Researcher: The target is a DUF2584 domain-containing protein from the Terrabacteria group.

Target sequence: MGMPCEVNSILKLKPTQGYPTALKPEHSYIGQKEGYRLFPIDVPIPLVDQAWMAHADVIITKLTWAEGVTHLEFKLARLYPSPFSVKG

Starting nanobody, numbered sequentially along the chain: QLQLVESGGGLVQAGGSLRLSCTASGFAAAMGWFRQGPGKEREFVASIIGRGSDKYYADSVKGRFTISRDNAKNTLYLQMNSLKSEDTAVYYCAAAGLGYSIGSTDPSDFKYWGKGTRVTVSS

Predicted structure:
Amino acid sequence: MGMPCEVNSILKLKPTQGYPTALKPEHSYIGQKEGYRLFPIDVPIPLVDQAWMAHADVIITKLTWAEGVTHLEFKLARLYPSPFSVKG
Amino acid sequence: QLQLVESGGGLVQAGGSLRLSCTASGFAAAMGWFRQGPGKEREFVASIIGRGSDKYYADSVKGRFTISRDNAKNTLYLQMNSLKSEDTAVYYCAAAGLGYSIGSTDPSDFKYWGKGTRVTVSS
């Protein structure tokens, strides 16, 4: 049985949206997405790159909606030993 | 394109106070102040993250300077108290680019810069 609200909850970022250059556990980063979006706060979700590969759990700690953009602060909670595809 | 404009610099006696302002053309999730004294490299002063709950200070200014922001006006402030001659510098407003590691004090992690405002502390 899948979890109801978390099955499709991911943070997907392109490099131009703030995908971090180096993923360091317990470090926090800033990113953004176009539009005003809602994400789970204070719970782990997968960080996904532009190739739909999940590399890490992150925890979104703050969202700010300004000027048509969702600004995100997120903490890298842990790196996955092996990245995996979230498309299928 | 984010534009940053500093103001509030000037001449002040040691022990005095100044408040610097930086007006941004839009919202930036990570902003800070750097300074460059005569013959020195640009150094970190303070940064503020998000809506203003997370603040970081260089050891040399901790307890004397306070960073804050007014999110409605997209304005960053630096309140400088108990000024010393060593605080004489050009002060720069800066904003981090996307992917910034929060807490970084490296100038290379800040993408957007103002032109600076001069602070001179006299004896």

Modeller: Every structure here is computed, and every gain, loss or lack of effect is an estimate rather than a measurement.

Researcher: What does L98Y do, in the nanobody's CDR3 loop?

Modeller: It is predicted to be harmless, with no real gain. Leucine rests against the target's Q17, G31 and Q32, while tyrosine keeps the latter two and exchanges Q17 for I30. Either bulky side chain seems able to cover this patch. The starting design remains the template, the best so far, on which each change is made.

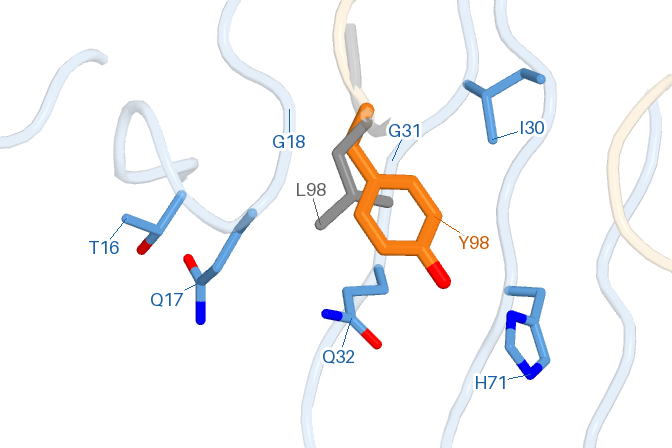
L98Y, with the old side chain gray, the new one orange, and target residues including Q17, I30, G31 and Q32 blue. Only one of the repeated predictions is pictured each time, with dashes for its possible hydrogen bonds; some don't hold up in repeat predictions, and the text doesn't count them.

Researcher: And I102H, further along that loop?

Modeller: That is predicted to weaken binding. Isoleucine makes a backbone hydrogen bond with target S28 and lies against S28, Y29, I30 and E73. With histidine, the complex cannot be placed reliably. A polar ring may fit this partly hydrophobic strand surface poorly, and I102 stays.

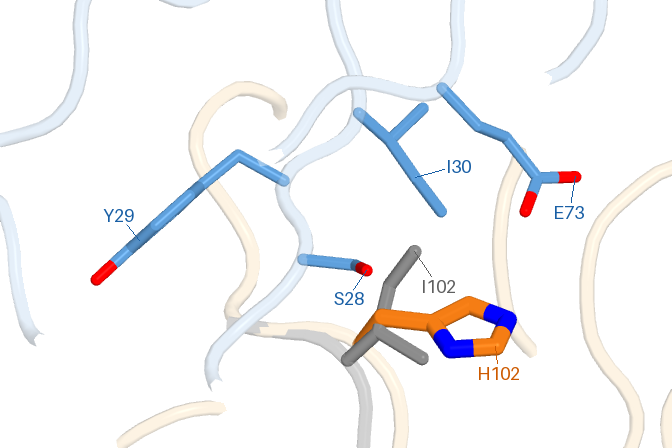
I102H beside target residues S28, Y29, I30 and E73.

Researcher: How does G99L fare, also in CDR3?

Modeller: It is predicted to be very harmful. The glycine's backbone hydrogen-bonds to that of target I30, and the leucine variant has no dependable binding arrangement. Backbones must come close to pair like this, so there may be no room for a side chain.

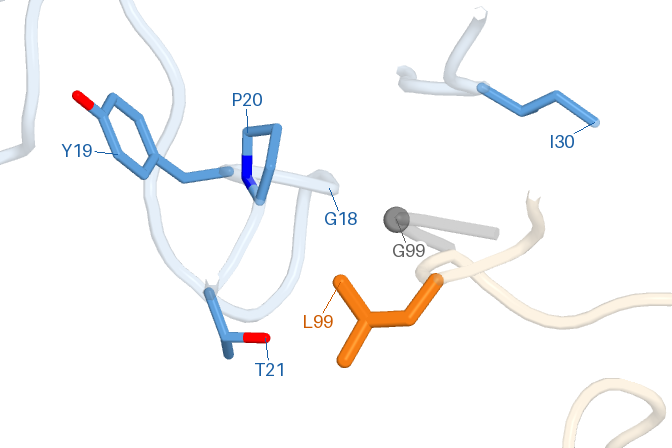
G99L with target residues G18, Y19, P20, T21 and I30.

Researcher: What about removing a side chain from that loop, with S101G?

Modeller: Weaker binding is predicted, so the template keeps serine. It hydrogen-bonds to the target's H27 and touches Y29. The glycine variant's placement is too uncertain to describe, but losing the hydroxyl and making the loop more flexible could both contribute.

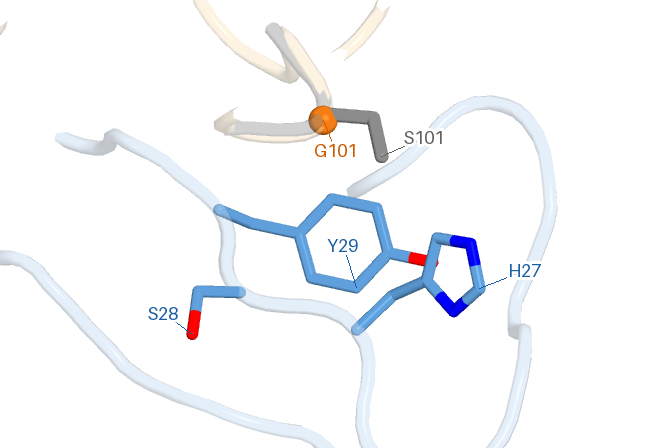
S101G near target residues H27, S28 and Y29.

Researcher: What happens with I102A?

Modeller: This change is predicted to be harmless. Alanine keeps the backbone bond to target S28 but packs only against I30. Elsewhere, binder L98 picks up target I30 and binder G99 forms hydrogen bonds with target T21, while binder Y100 loses its backbone bond and packing with I30. These shifts may offset one another. The template is unchanged.

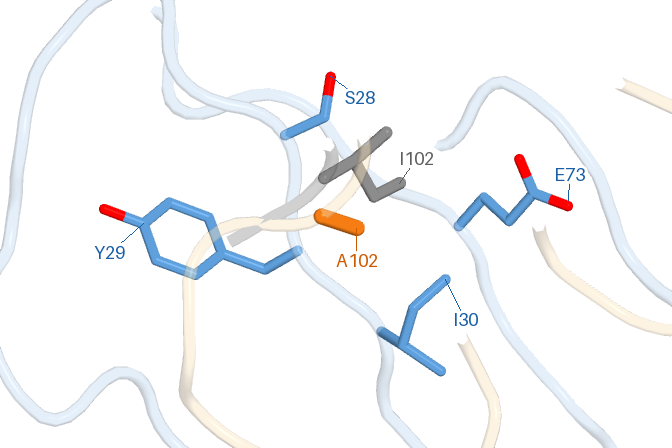
I102A alongside target residues S28, Y29, I30 and E73.

Researcher: Over in CDR2, what does D54Q do?

Modeller: Predicted binding stays about level, and D54 remains. Aspartate forms a salt bridge with target K62 but sits near the negative charge of target E73. Neutral glutamine gives up the bridge and hydrogen-bonds to E73 instead, so a lost attraction is plausibly balanced by a relieved repulsion and a new bond.

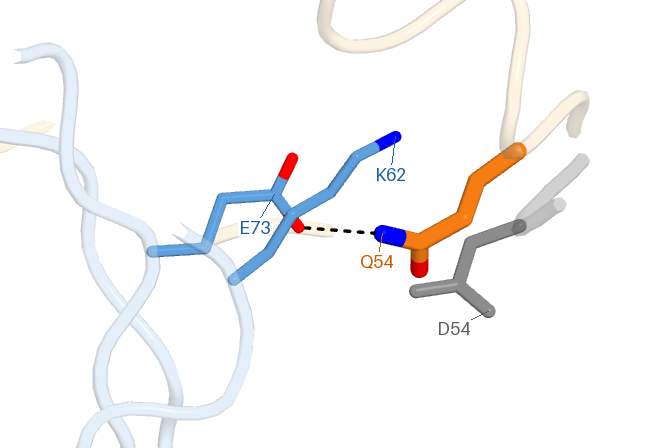
D54Q with the target's K62 and E73.

Researcher: Back in CDR3, how about G99H?

Modeller: Histidine is predicted to be harmful. Glycine pairs with the backbone of target I30, whereas this variant gives no trustworthy picture of the complex. As with leucine, crowding is a reasonable inference, and glycine stays.

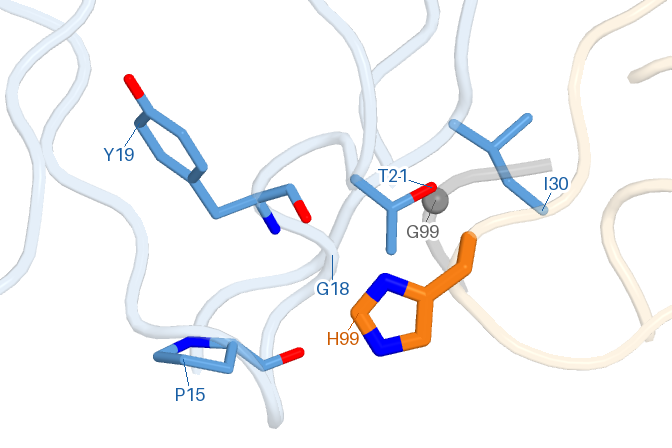
G99H among target residues P15, G18, Y19, T21 and I30.

Researcher: What comes of R51S, in CDR2?

Modeller: It is predicted to leave binding much the same. Arginine only grazes target T64, and serine only grazes target K62. The long, positive side chain apparently contributes little, and the small polar one offers no reason to replace it.

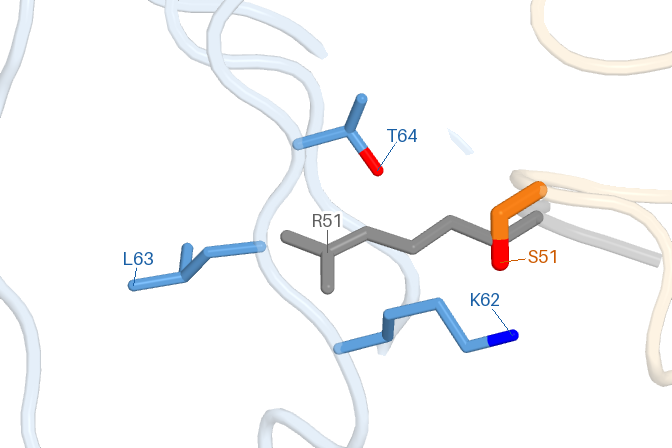
R51S near target residues K62, L63 and T64.

Researcher: And reversing the charge there, with R51E?

Modeller: That too is predicted to be harmless, without improving the template. Glutamate brushes the target's K62 as well as T64. Although its charge complements the lysine, no salt bridge appears.

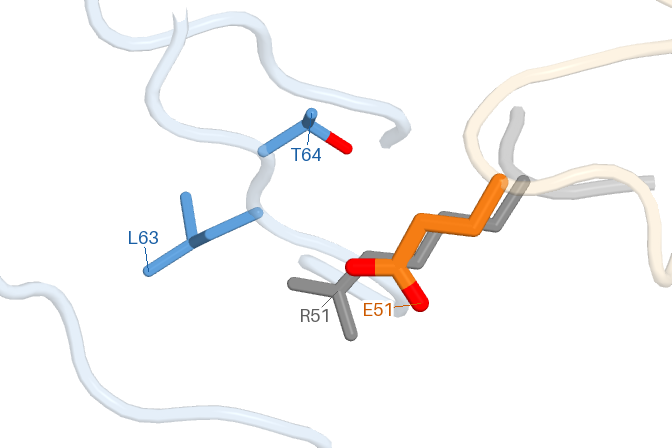
R51E beside the target's L63 and T64.

Researcher: What about a hydrophobic residue, R51I?

Modeller: Again the predicted effect is neutral, and arginine stays. Isoleucine makes the same glancing contact with target T64, probably burying too little of its nonpolar surface to matter.

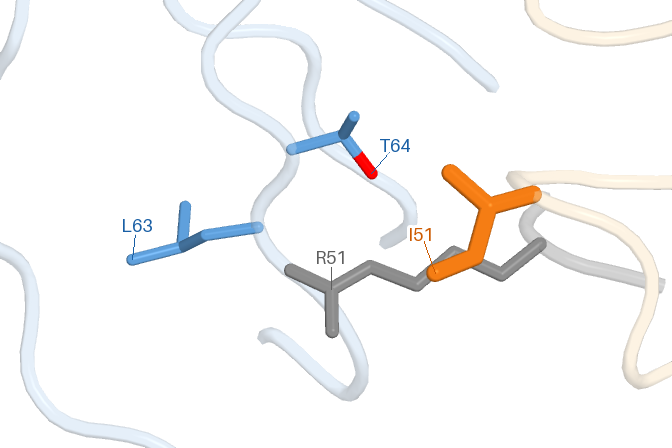
R51I with target residues L63 and T64.

Researcher: How does S101D turn out, in CDR3?

Modeller: It is predicted to strengthen binding greatly. Aspartate preserves serine's hydrogen bond to target H27 and its contact with Y29, then adds packing against H27 and a salt bridge to K24, in a target loop. The short carboxylate seems well suited to accepting a hydrogen bond while pairing with the lysine. D101 joins the template.

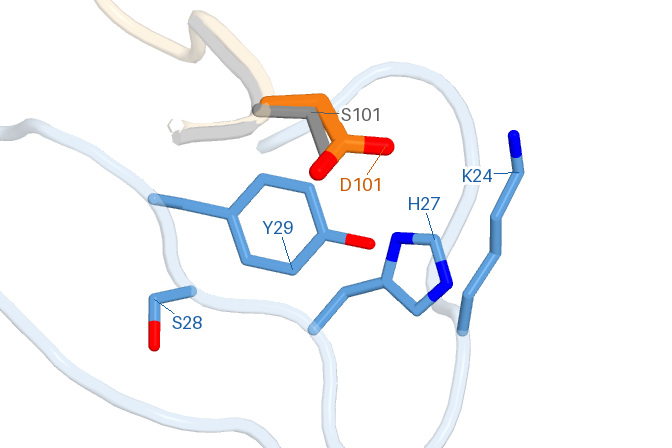
S101D with target residues K24, H27, S28 and Y29.

Researcher: On that template, what does G99N do?

Modeller: Binding is predicted to weaken sharply. Asparagine retains the backbone bond to target I30 and adds contact with target G18, while binder F27 gains contact with target T64. Those contacts do not explain the loss. Since all three replacements fare worse, the loop may need glycine's small size or its unusual backbone freedom.

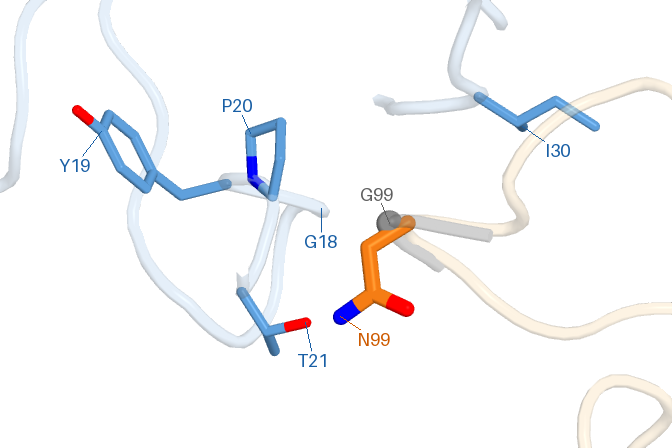
G99N near target residues G18, Y19, P20, T21 and I30.

Researcher: What about G50W, in CDR2?

Modeller: This one is predicted to be helpful. Glycine scarcely reaches target E73, whereas tryptophan lies against H71 on a target strand, and the neighbouring binder residue I49 gains contact with target I30. A side chain here may fill spare space or settle the loop against the target. W50 is carried forward with D101.

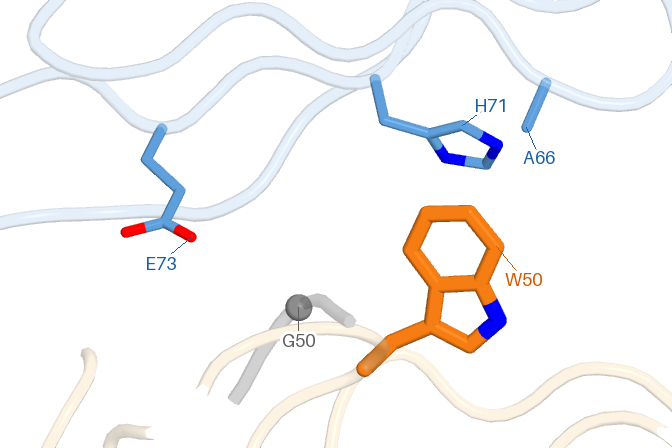
G50W beside target residues A66, H71 and E73.

Researcher: And I49Y, next door?

Modeller: It is predicted to be very harmful, so I49 stays. Tyrosine touches target I30 just as isoleucine does, but F27, in the binder's CDR1, loses its contact with target H71. The larger ring may disturb the surrounding fit, though that loss hardly accounts for so large a drop.

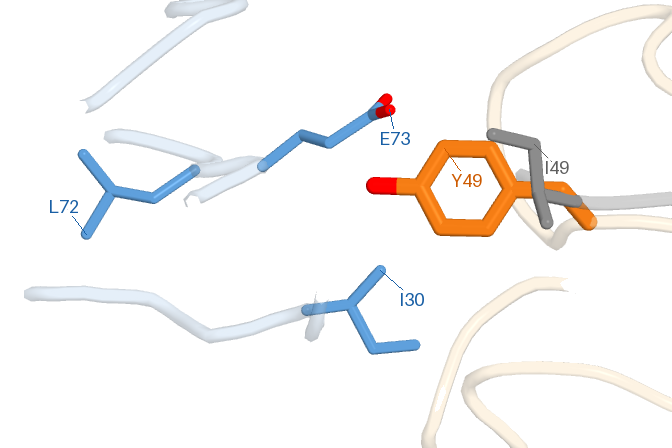
I49Y with target residues I30, L72 and E73.

Researcher: What is the effect of D101L?

Modeller: Much weaker binding is predicted. Leucine still lies against the target's K24, H27 and Y29, but it can form neither the salt bridge nor the side-chain hydrogen bond. That suggests this site rewards polar pairing more than simple contact. The template keeps aspartate.

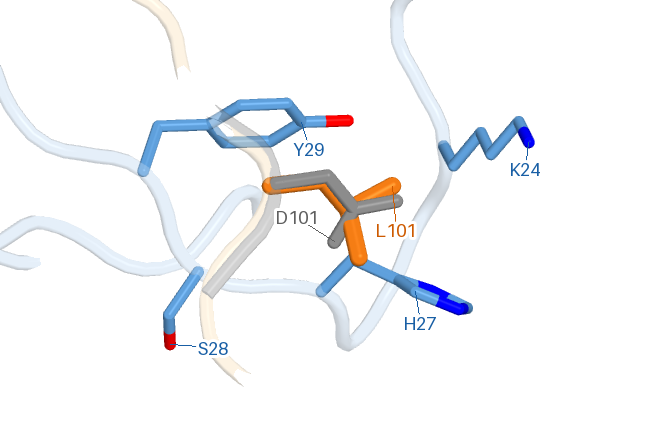
D101L alongside target residues K24, H27, S28 and Y29.

Researcher: How does the W50Q trial go?

Modeller: The change is predicted to be harmless. Glutamine loses tryptophan's contact with target H71 and finds no lasting partner, and binder F27 also leaves H71. However, binder R51 now rests on H71 and forms a salt bridge with target E67, which may compensate. Tryptophan stays, although its ring does not appear indispensable.

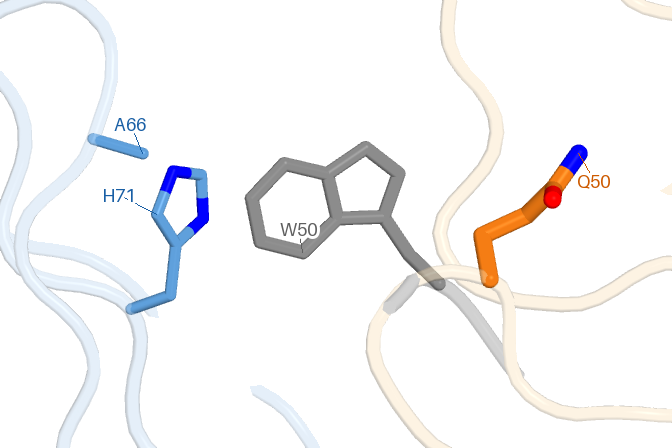
W50Q near the target's A66 and H71.

Researcher: What does Y100A do, in CDR3?

Modeller: It is predicted to weaken binding severely, and Y100 is retained. Tyrosine's backbone bonds to that of target I30, whereas alanine only skims S28, Y29 and I30. Binder G99 gains a backbone bond to target T21, but binder D101 loses both its bridge to K24 and its contact with Y29. Alanine has the same backbone groups as tyrosine, so the ring probably helps hold the loop in position.

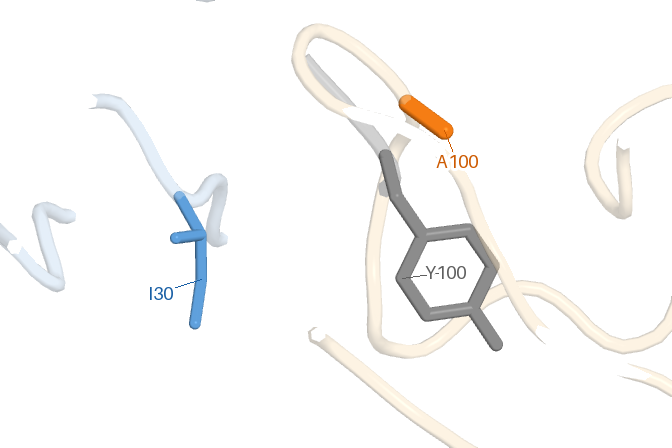
Y100A beside target residue I30.

Researcher: And R51D, in CDR2?

Modeller: Stronger binding is predicted, and D51 enters the template. Arginine makes only faint contact with the target's T64 and A66. Aspartate forms a salt bridge with target K62, and binder W50 gains contact with target I30. Glutamate brings no gain with the same charge, so side-chain length may matter, but its template lacks W50 and D101, which could also explain the difference.

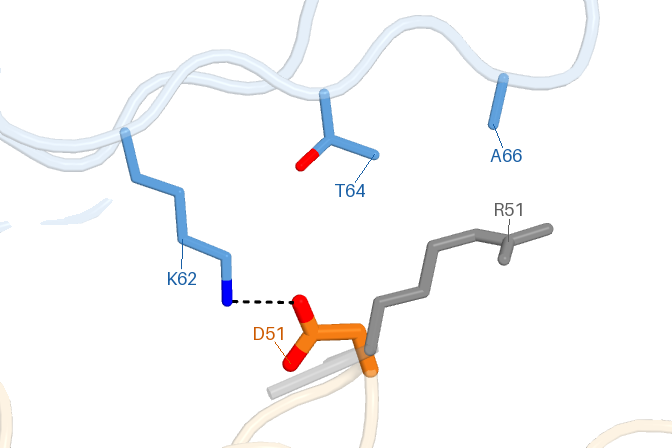
R51D with target residues K62, T64 and A66.

Researcher: Which design comes out best overall?

Modeller: The one combining G50W, R51D and S101D. It is predicted to bind far more strongly than the starting nanobody, and its interface is modelled with confidence.

Its sequence is: QLQLVESGGGLVQAGGSLRLSCTASGFAAAMGWFRQGPGKEREFVASIIWDGSDKYYADSVKGRFTISRDNAKNTLYLQMNSLKSEDTAVYYCAAAGLGYDIGSTDPSDFKYWGKGTRVTVSS

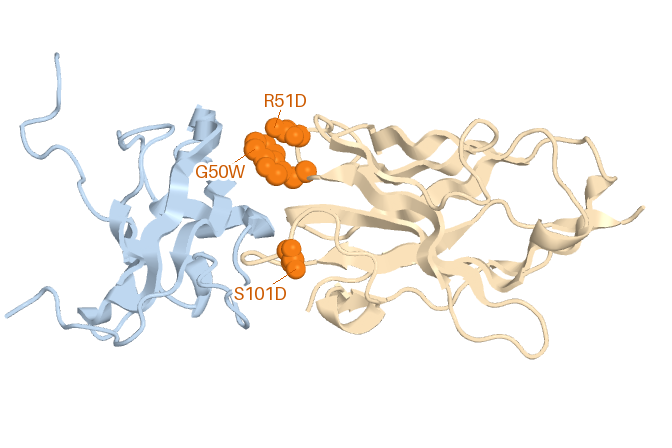
The whole final complex, with the target pale blue, the binder pale orange, and the side chains that differ from the start as orange spheres.

Researcher: So what does this target want from a binder?

Modeller: The predictions favor a CDR3 that pairs its backbone with the target strand from S28 to I30, through binder positions 99, 100 and 102. That works best with glycine at 99 and tyrosine at 100, plus aspartate at 101 to engage the target's K24 and H27. The flanks are more forgiving, accepting leucine or tyrosine at 98 and isoleucine or alanine at 102.

In CDR2, they favor isoleucine at 49 against target I30, tryptophan or glutamine over glycine at 50, and aspartate at 51 facing target K62. Binder S53 also hydrogen-bonds to that lysine, while position 54 tolerates aspartate or glutamine. In CDR1, F27 and A29 touch the target's H71 and I30 respectively, though no trial varies them.

The changes to avoid, on these predictions, are adding a side chain at binder position 99, trimming 100 to alanine, putting glycine or leucine at 101, and introducing histidine at 102 or tyrosine at 49.